Which part of this target does the binder cover? It is a largely helical surface, where a few greasy side chains sit among acidic, basic and polar ones. The target is a non-specific protein-tyrosine kinase from Euteleostomi, the bony vertebrates, and the chain shown may be just one domain of it. Every structure and every verdict here is computed: each outcome sums up how a structure prediction model sees the interface, and nothing was measured at the bench.

The target chain reads: MQCEEGTEWLLELLMEVQLQQYFLRIRDDLNVTRLSHFDYVKNEDLEKIGMGRPGQRRLWEAVKRRKAMCKRNNFLTENGQKTS

The binder, a small protein of 77 residues, starts as: NAAARRARIIAELKETSRNFMANQRQHRRDFEEKMRREREATGGKNPEKERAAREREMREQRELMAIFMEEQRRKLQ

Structure prediction before any mutation:
């Protein structure tokens, strides 16, 4: 599974939780092009692009799942290196 | 075997495409309802705001569709 190649990972993540209508706004208004960029996104930012609270909860669940998956699939054995 | 694996990929892409299109139809309905409510709330006094919102929405829908279709095309290769 490709975790951060281009923005295909983001569209896939959003489709898993049926939030793909927000893809362009998340990418372009919130400047999310890597998974770690969600660390700087707040719920008020999501509200401003039109995502209600149920969608916000599903988004954070999907982000958490993908971070856990990418950490497990990370073939990097090097100390301190993180997938972003 | 390779034939069975490819058939599974194709079936998954068909289901994914069906779900994507259904979600896009629902989102279009939600958008039109939002525009109707806003028009009723303002008595139709903000047509330029509605035009701008529609233009952005249509552009975003077209671009998202193009991105999705390109991803599906790549998965079939």
């Amino acid at each position: 599974m490709q975790c951060e190649e281009g923005t295909e990972w983001l569209l896939e993540l959003l489709m898993e939780v049926q939030l793909q209508q927000y893809f362009l706004r998340i990418r372009d208004d919130l400047n999310v092009t890597r998974l770690s960029h969600f660390d700087y996104v707040k719920n008020e930012d999501l509200e401003k692009i039109g995502m209600g609270r149920p969608g916000q909860r599903r988004l954070w669940e999907a982000v958490k799942r993908r971070k856990a998956m990418c950490k497990r699939n990370n073939f990097l054995t090097e100390n301190g290196q993180k997938t972003s | 075997n390779a034939a069975a694996r490819r058939a599974r990929i194709i079936a998954e892409l068909k289901e994914t495409s069906r779900n994507f299109m259904a979600n896009q139809r629902q989102h279009r309905r939600d958008f039109e309802e939002k525009m109707r409510r806003e028009r009723e709330a303002t008595g139709g006094k903000n047509p330029e705001k509605e035009r701008a919102a529609r233009e952005r929405e249509m552009r975003e829908q077209r671009e998202l569709m193009a991105i999705f279709m390109e991803e599906q095309r790549r998965k079939l290769q």

What does the starting design hold on to? On the target, Glu8, Leu11, Glu12 and Met15 lie along one helical stretch, Gln18 sits in a loop, and Gln20 to Asp29 continue the surface. The binder meets them with two helices. From its first helix, Phe20 and Asn23 pack on target Gln20, and His27 packs on target Gln21. From its second, Leu64, Ile67 and Phe68 supply greasy contacts to Gln20, Phe23 and Met15 of the target. Around them runs a ring of charge: binder Arg56 pairs with target Asp29, Glu60 with Arg25, Glu63 with Arg27, Arg74 with Glu8, and Lys75 with Glu12. Binder Glu71 rests against target Glu8, acid beside acid.

What happens if the first design carries three mutations, Phe20 to Arg in helix 1, with Arg56 to Lys and Glu63 to Leu in helix 2? Predicted affinity falls sharply, and the starting design remains the best so far. Before the change, Phe20 packs on target Gln20, Arg56 packs on Arg25 and pairs with Asp29, and Glu63 packs on Leu24 and pairs with Arg27. Afterwards the model offers no placement it trusts, so there are no new contacts to read. Replacing a broad aromatic ring with a long charged chain at position 20 may be part of the trouble, but the three mutations can't be separated.

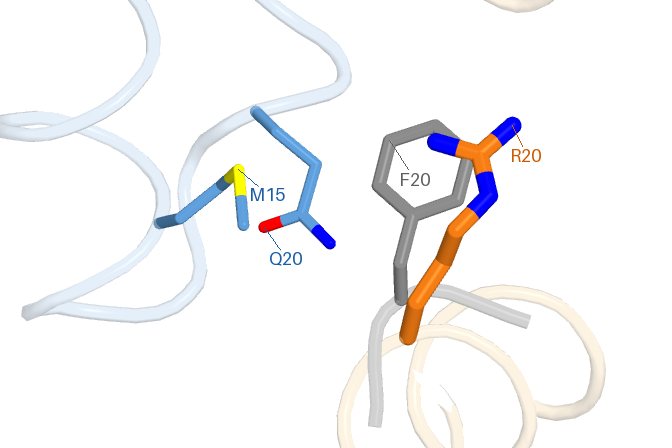
Close-up of binder Phe20 to Arg laid onto the earlier design's pose, with the old side chain in gray, the new one in orange and target residues Met15 and Gln20 in blue. In every panel, a dashed line is a polar contact in that particular model; the discussion ignores those that don't recur across predictions.

Now stay on helix 2 and take three neighbours together: Glu63 to Pro, Leu64 to Gln and Ile67 to Val. Does the interface hold? It is predicted to bind far more weakly, and the best design so far is unchanged. Glu63 had packed on target Leu24 and paired with Arg27, Leu64 had packed on Gln20 and Phe23, and Ile67 had packed on Phe23. The model can't settle the new version against the target. Proline tends to break a helix, which is a plausible reason, though Gln in place of a greasy Leu may also contribute.

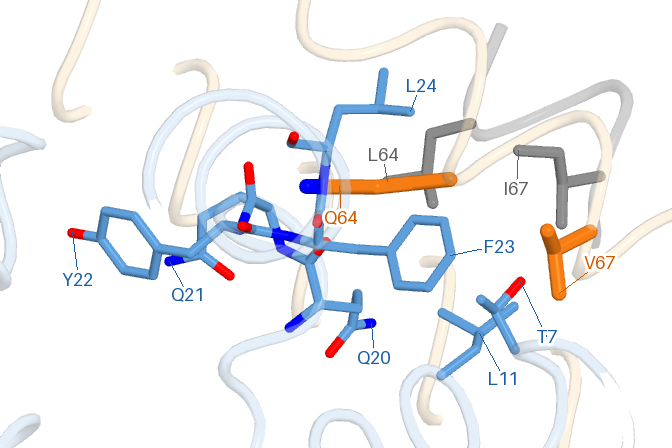
Close-up of binder Leu64 to Gln and Ile67 to Val laid onto the earlier design's pose, with target residues including Leu11, Gln20, Phe23 and Leu24.

What about His27 to Tyr in helix 1, Asn46 to Ala in the loop between the helices, and Glu71 to Met towards the end of helix 2? Predicted affinity rises, and all three mutations are carried forward in a new best design. Tyr27 packs on target Gln21 just as His27 did, and position 46 has no steady contact before or after. The larger difference is at 71. Glu71 sat against target Glu8, while Met71 packs on Glu8, Leu11, Glu12 and Met15. Elsewhere, binder Gln24 gains a hydrogen bond to target Gln20, Glu57 a salt bridge with Arg25, and Leu64 a contact with Leu11. Trading a repelling acid for a flexible greasy chain probably helps, but the gain belongs to the three mutations together.

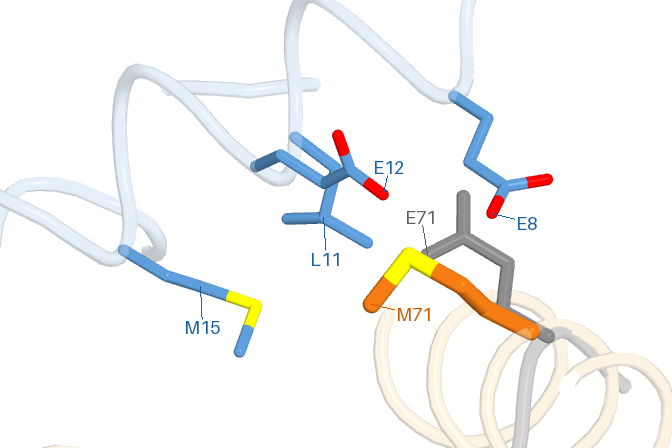
Close-up of binder Glu71 to Met, with target residues Glu8, Leu11, Glu12 and Met15.

Can helix 2 accept Glu60 to Asp, Phe68 to Leu and Lys75 to His at once? No: the modelled interaction gets much weaker, and the best design so far stays in place. Glu60 had packed on target Leu24 and Arg25 and formed a salt bridge with Arg25, whereas Asp60 touches only Leu24. Leu68 packs on Leu11 where Phe68 packed on Met15, and His75 loses the salt bridge that Lys75 made with Glu12. Contacts made by the unchanged Phe20, Gln24 and Arg56 also thin out. Asp carries the same charge as Glu on a shorter chain, which may explain the lost reach to Arg25, but three positions changed and none can be blamed alone.

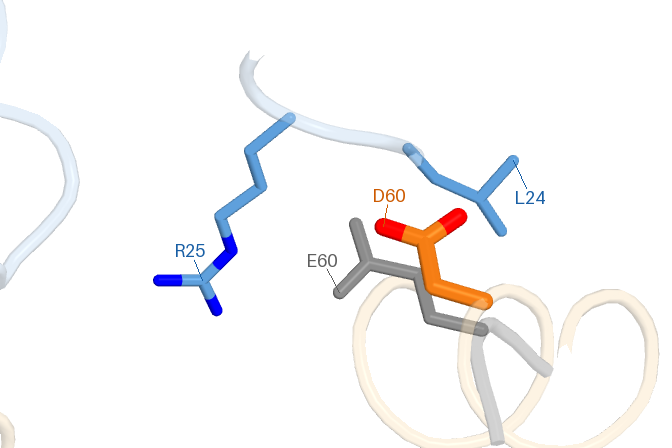
Close-up of binder Glu60 to Asp, with target residues Leu24 and Arg25.

Suppose the greasy stripe of helix 2 takes Leu64 to Phe and Ile67 to Glu. Does extra bulk at one position make up for a charge at the other? Predicted affinity drops a long way, and this design is set aside. In the best design so far, Leu64 packs on target Leu11, Gln20 and Phe23, while Ile67 packs on Phe23. With both replaced, the model finds no binding arrangement it can stand behind. An acid set against the greasy ring of Phe23 is a likely burden, though the larger side chain at 64 could also matter.

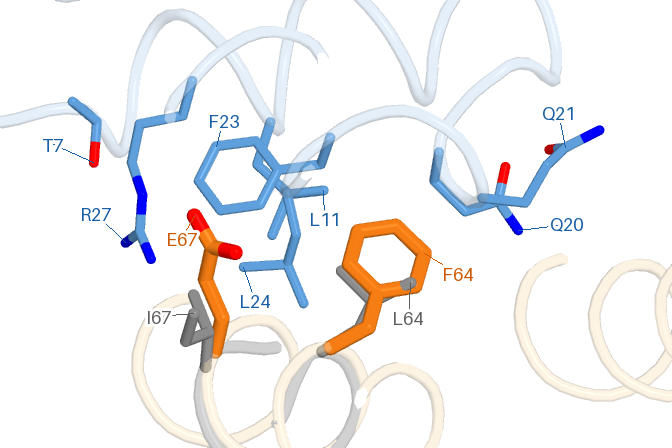
Close-up of binder Leu64 to Phe and Ile67 to Glu laid onto the earlier design's pose, with target residues including Leu11, Gln20, Phe23 and Leu24.

How do Asn23 to Lys and Gln24 to His in helix 1 fare alongside Glu60 to Tyr in helix 2? This design is predicted to bind much more weakly, so the best so far keeps its place. Lys23 still packs on target Gln18, as Asn23 did. His24 loses the hydrogen bond that Gln24 made to Gln20. Tyr60 continues to pack on Leu24 and Arg25, but Glu60's salt bridge with Arg25 is gone. Tyr has size without the negative charge, so the unpaired Arg25 may be part of the cost; the other two mutations keep that from being certain.

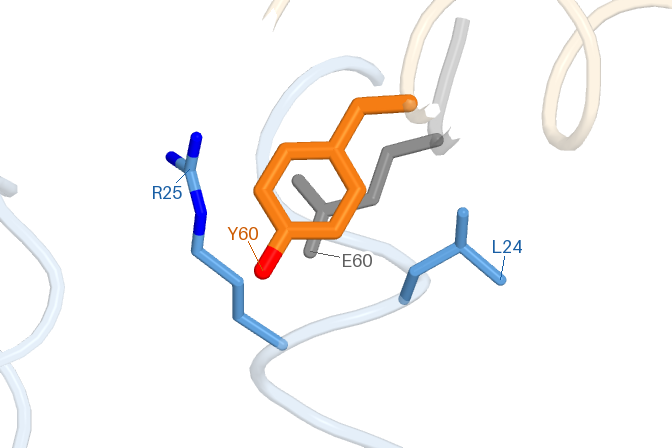
Close-up of binder Glu60 to Tyr, with target residues Leu24 and Arg25.

And if Ser17 becomes Arg in helix 1 while Glu57 becomes Val in helix 2? The pair is predicted to boost binding, and both mutations enter the new best design. Yet the contact list looks thinner. Position 17 has no steady target contact before or after. Glu57 had a salt bridge with target Arg25, and Val57 only grazes that residue. Binder Phe20 gives up its contact with Met15, and Gln24 its hydrogen bond to Gln20. The contacts don't explain the improvement, and nothing shows which of the two mutations brings it.

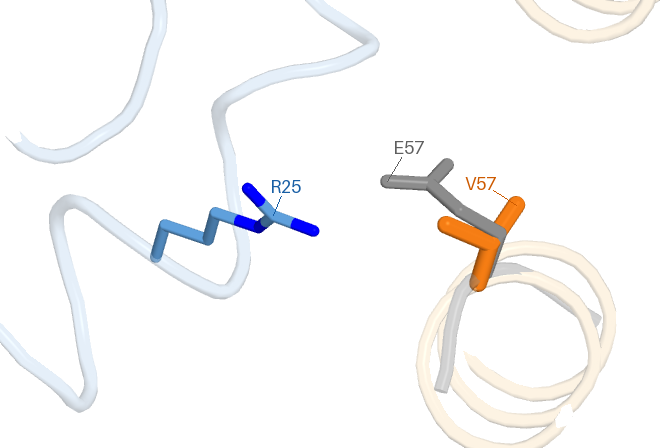
Close-up of binder Glu57 to Val, with target residue Arg25.

Next come Asn1 to Ser at the loose start of the chain, with Ile9 to Leu and Gln24 to Asp in helix 1. Does anything shift? Predicted affinity stays about level, and the best design so far is kept. None of the three positions has a steady target contact in either version. Binder Lys75 gains a salt bridge with target Glu8, but that brings no visible benefit. Small effects are what one might expect from positions that don't touch the target.

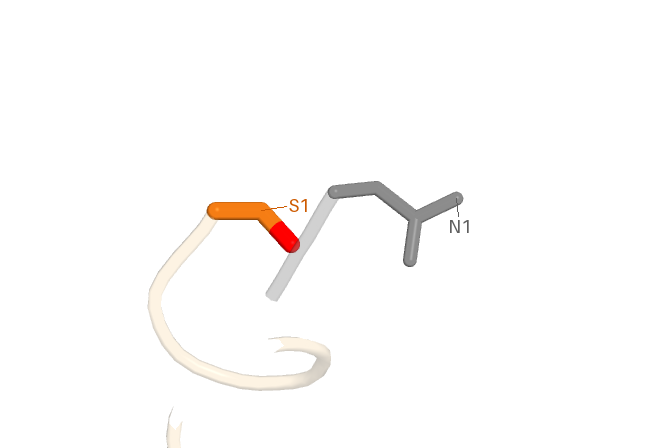
Close-up of binder Asn1 to Ser, where no target residue is close enough to be drawn.

What if Ile9 to Leu is combined with Thr16 to Ile and Thr42 to Ser, all in helix 1? Again the prediction is essentially unchanged, and the mutations aren't carried forward. Positions 9 and 42 make no steady contact before or after. Thr16 lightly brushes target Met15, and Ile16 does no more than that, despite being greasier. Lys75 once more picks up a salt bridge with Glu8. It seems that a greasy side chain adds little when it doesn't gain real contact.

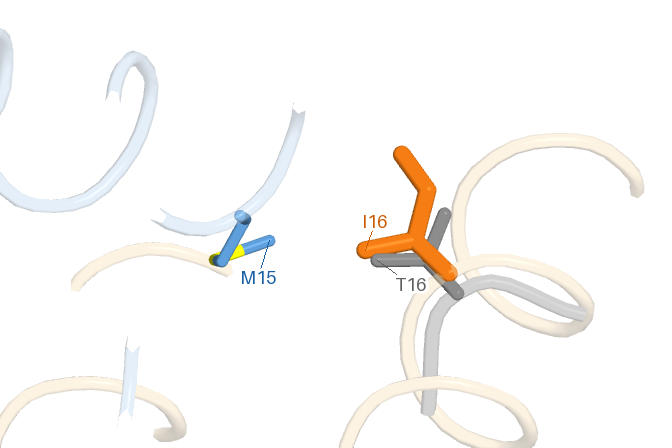
Close-up of binder Thr16 to Ile, with target residue Met15.

Is the negative charge at 63 needed? One design carries Glu63 to Gln together with Met58 to Arg, both in helix 2. The modelled strength is about the same, and the best so far stands. Glu63 packs on target Leu24 and forms a salt bridge with Arg27; Gln63 keeps the packing and loses the salt bridge. Position 58 has no steady contact either way. Gln is close to Glu in size, so the retained packing on Leu24 may be enough here, with the charge adding little that the model registers.

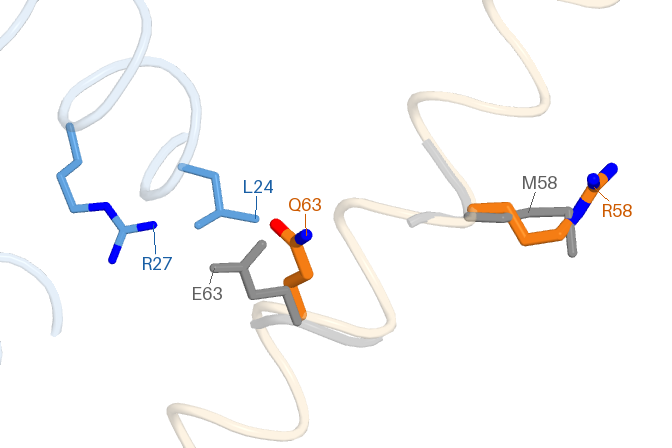
Close-up of binder Glu63 to Gln and Met58 to Arg, with target residues Leu24 and Arg27.

Then consider Glu60 to Lys with Leu64 to Pro, one turn apart on helix 2. What becomes of the complex? Its predicted affinity falls steeply, and neither mutation is kept. Glu60 had packed on target Leu24 and Arg25 and paired with Arg25, while Leu64 had packed on Leu11, Gln20 and Phe23. No dependable pose emerges for the altered binder. Proline is a poor fit inside a helix, and Lys would place positive charge near Arg25. Either could be responsible.

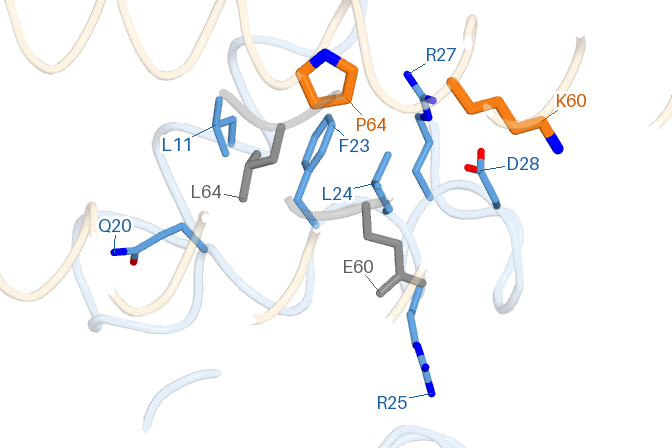
Close-up of binder Leu64 to Pro and Glu60 to Lys laid onto the best earlier design's pose, with target residues including Leu11, Phe23, Leu24 and Arg25.

Could gentler replacements work on the same face, with Glu60 to Thr, Leu64 to Val and Phe68 to Trp? They are predicted to diminish binding severely, and the best design so far remains. Here the whole binder shifts on the target. Thr60 packs on Gln21 instead of Leu24 and Arg25, and the salt bridge with Arg25 disappears. Val64 keeps only Gln20 out of Leu64's three partners, and Trp68 packs on Leu11 instead of Met15. In helix 1, Phe20 and Asn23 move from Gln20 towards Met15. Changes in side-chain size at 64 and 68 may upset the fit, but the shifted pose makes any single cause hard to name.

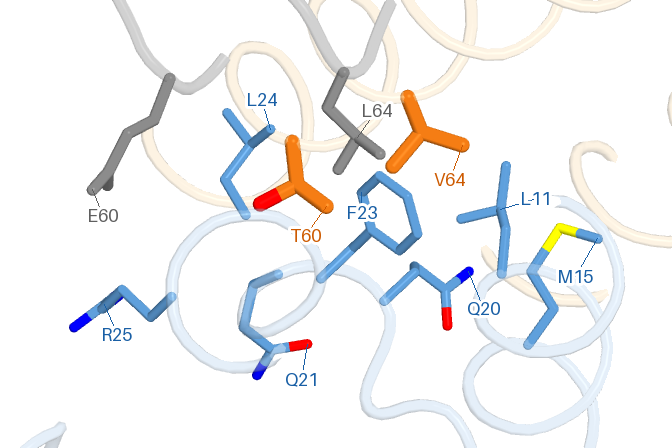
Close-up of binder Leu64 to Val and Glu60 to Thr, with target residues including Leu11, Gln20, Phe23, Leu24 and Arg25.

What follows from Glu63 to Asp, Leu64 to Ser and Arg74 to Phe, again all in helix 2? Predicted affinity decreases, plainly though less drastically than in the design before it, and the mutations are dropped. Asp63 only skims target Leu24 and no longer pairs with Arg27. Ser64 has just a light touch on Phe23 and Leu24, where Leu64 packed on Leu11, Gln20 and Phe23. Phe74 loses Arg74's salt bridge with Glu8. New contacts from Thr16 to Met15 and from Met71 to Glu12 don't make up the difference. Small, polar Ser can't fill the space of Leu, which is probably one part of the loss.

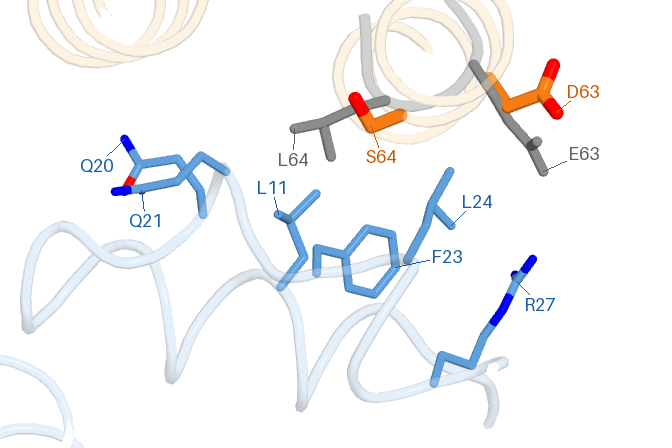
Close-up of binder Leu64 to Ser and Glu63 to Asp, with target residues including Leu11, Gln20, Phe23, Leu24 and Arg27.

Back in the first part of the binder, do Asn1 to Ser and Glu15 to Ile matter? The forecast is no real change, and the best design so far is left alone. Neither position makes steady contact with the target in either form. Even a switch from an acid to a greasy side chain at 15 passes without notice, which fits a position that doesn't take part in the interface.

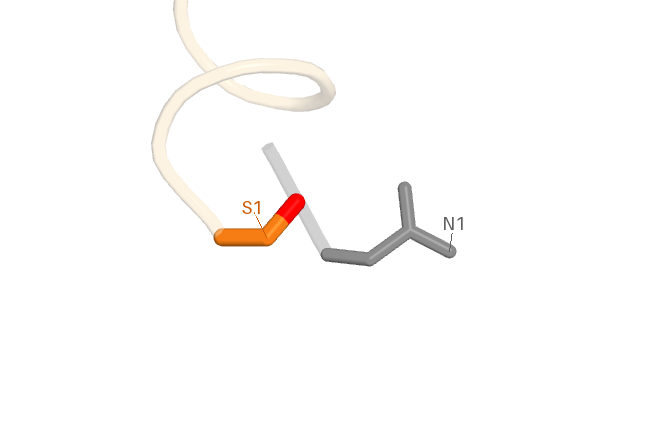
Close-up of binder Asn1 to Ser, where no target residue is close enough to be drawn.

Does the interface tolerate Tyr27 to Asp in helix 1 together with Arg74 to Tyr in helix 2? It is predicted to bind far more weakly, and the best so far is retained. Asp27 still packs on target Gln21, but the nearby Asn23 loses its hydrogen bond to that same residue. Tyr74 makes no steady contact, so Arg74's salt bridge with Glu8 is lost. Swapping a large aromatic ring for a small acid may weaken the hold around Gln21, though this design alone doesn't separate position 27 from position 74.

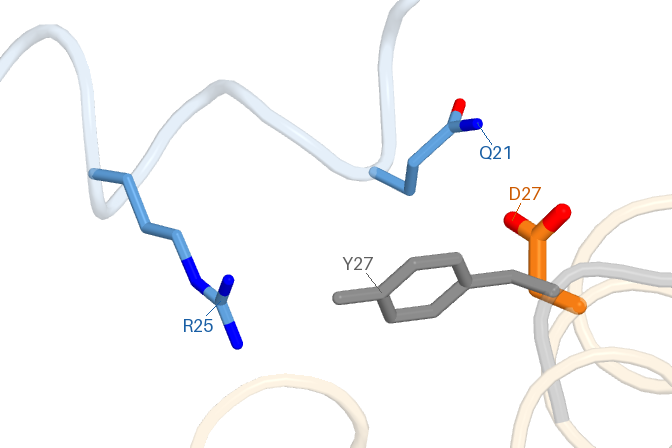
Close-up of binder Tyr27 to Asp, with target residues Gln21 and Arg25.

How about Phe20 to Met in helix 1 with Glu60 to His in helix 2? The modelled interaction becomes much weaker, and both mutations are left behind. Met20 packs on target Gln20 as Phe20 did, and adds Met15. His60 still packs on Leu24, but it has lost both the packing and the salt bridge with Arg25. Since contacts at 20 look no poorer, the missing acid opposite Arg25 is the more visible deficit, though that remains an inference.

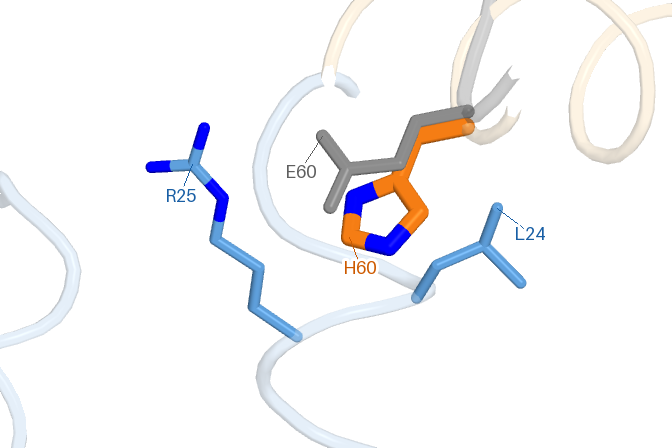
Close-up of binder Glu60 to His, with target residues Leu24 and Arg25.

What if two acids on helix 2 are reversed in charge, Glu60 to Arg and Glu63 to Arg? Predicted affinity falls heavily, and the best design so far doesn't change. Arg60 still packs on target Leu24 and Arg25, and Arg63 still packs on Leu24. But Arg60 now lies close to Arg25 and Arg63 close to Arg27, like charge beside like. Arg63 gains a salt bridge with Asp28, while the unchanged Arg56 loses its own with Asp29. Packing survives and charge pairing turns to repulsion, which is a likely reason for the drop.

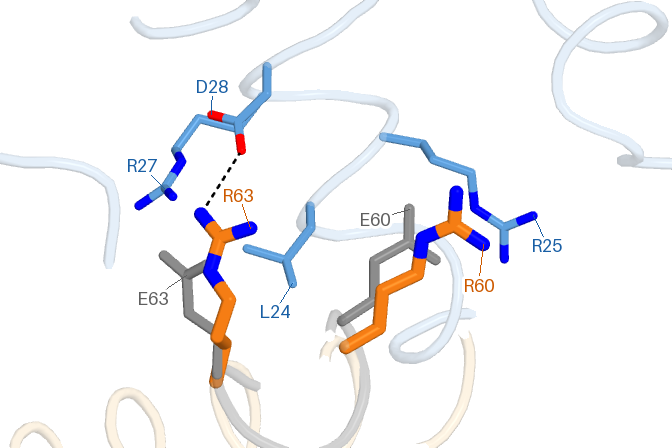
Close-up of binder Glu60 to Arg and Glu63 to Arg, with target residues Leu24, Arg25, Arg27 and Asp28.

Are the positive charges of helix 2 just as important? Take Arg56 to Gln and Arg74 to Thr. Predicted affinity barely moves, and the best so far is kept. Gln56 merely brushes target Arg25 and gives up the salt bridge with Asp29, and Thr74 loses the one with Glu8. Two salt bridges vanish at little predicted cost. Arg56 also sat close to Arg25, so removing that repulsion may offset part of the loss.

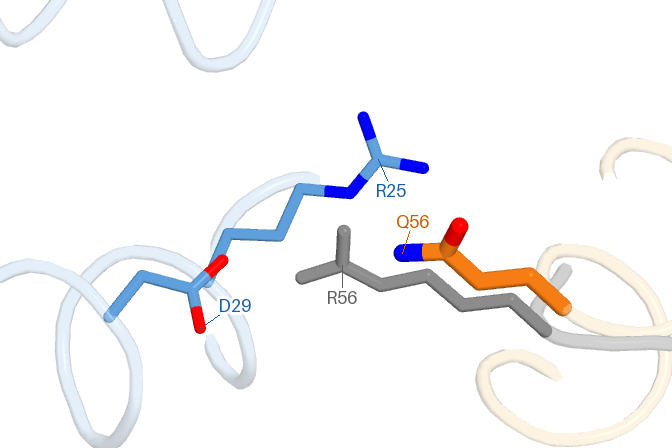
Close-up of binder Arg56 to Gln, with target residues Arg25 and Asp29.

Finally, what do Phe20 to Thr, Tyr27 to Asp and Phe68 to Asp do together? Predicted affinity collapses, and the best design so far is untouched. Phe20 had packed on target Gln20, Tyr27 on Gln21 and Phe68 on Met15. With all three aromatic rings gone, the model has no reliable pose to show. Loss of greasy surface, with two new acids in its place, is a reasonable explanation, but it can't be divided among the three.

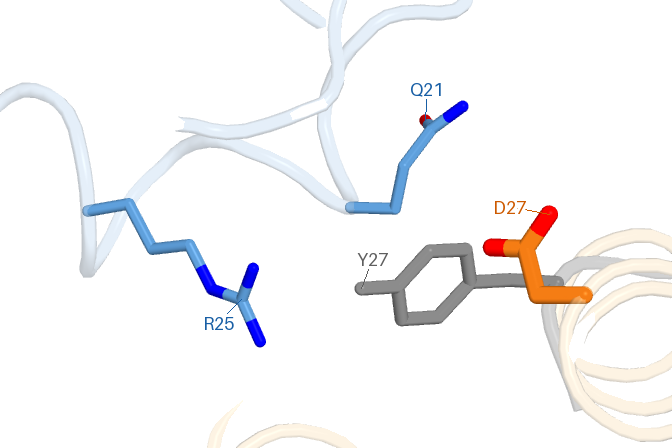
Close-up of binder Tyr27 to Asp laid onto the best earlier design's pose, with target residues Gln21 and Arg25.

So which design comes out on top? It is the one that carries His27 to Tyr, Asn46 to Ala, Glu71 to Met, Ser17 to Arg and Glu57 to Val, and it is predicted to bind far more tightly than the starting design.

Its sequence is: NAAARRARIIAELKETRRNFMANQRQYRRDFEEKMRREREATGGKAPEKERAARERVMREQRELMAIFMEMQRRKLQ

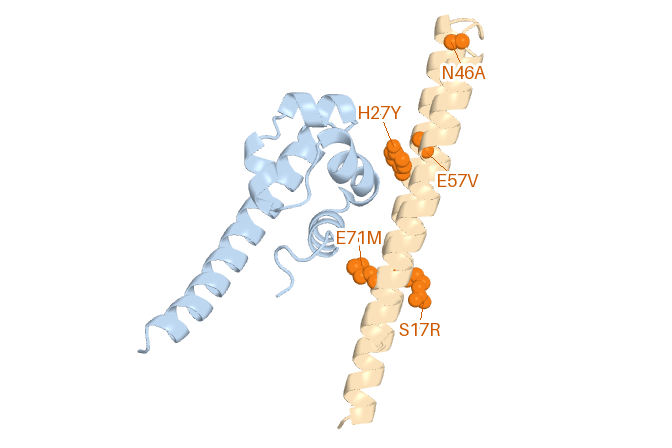
The whole final complex, with the target in pale blue, the binder in pale orange and the side chains that differ from the start as orange spheres.

What, then, does this target seem to want from a binder? The predictions favor a greasy stripe on helix 2. Leu64 faces target Leu11, Gln20 and Phe23, Ile67 faces Phe23, Phe68 faces Met15, and Met71 reaches Glu8, Leu11 and Met15. Every replacement tried at 64, 67 or 68 belongs to a design that lost ground, always in company, so these positions are best kept greasy and close to their present size. At 71, Met in place of an acid arrives with a gain, though not alone.

On helix 1, the predictions favor aromatic side chains at 20 and 27, against target Gln20 and Gln21. Arg, Met and Thr at 20, and Asp at 27, all appear in designs that fall far behind, again with other mutations present.

Among the charges, Glu60 looks the most valuable. It packs on target Leu24 and Arg25 and pairs with Arg25, and Asp, Tyr, Lys, Thr, His and Arg there all sit in designs that lose heavily. None was tested by itself, but the pattern is consistent. Other salt bridges look more negotiable: Gln is tolerated at 63, as are Gln at 56 and Thr at 74 together. What the predictions advise against is proline within helix 2, acids in the greasy stripe, and positive charge at 60 and 63, facing Arg25 and Arg27.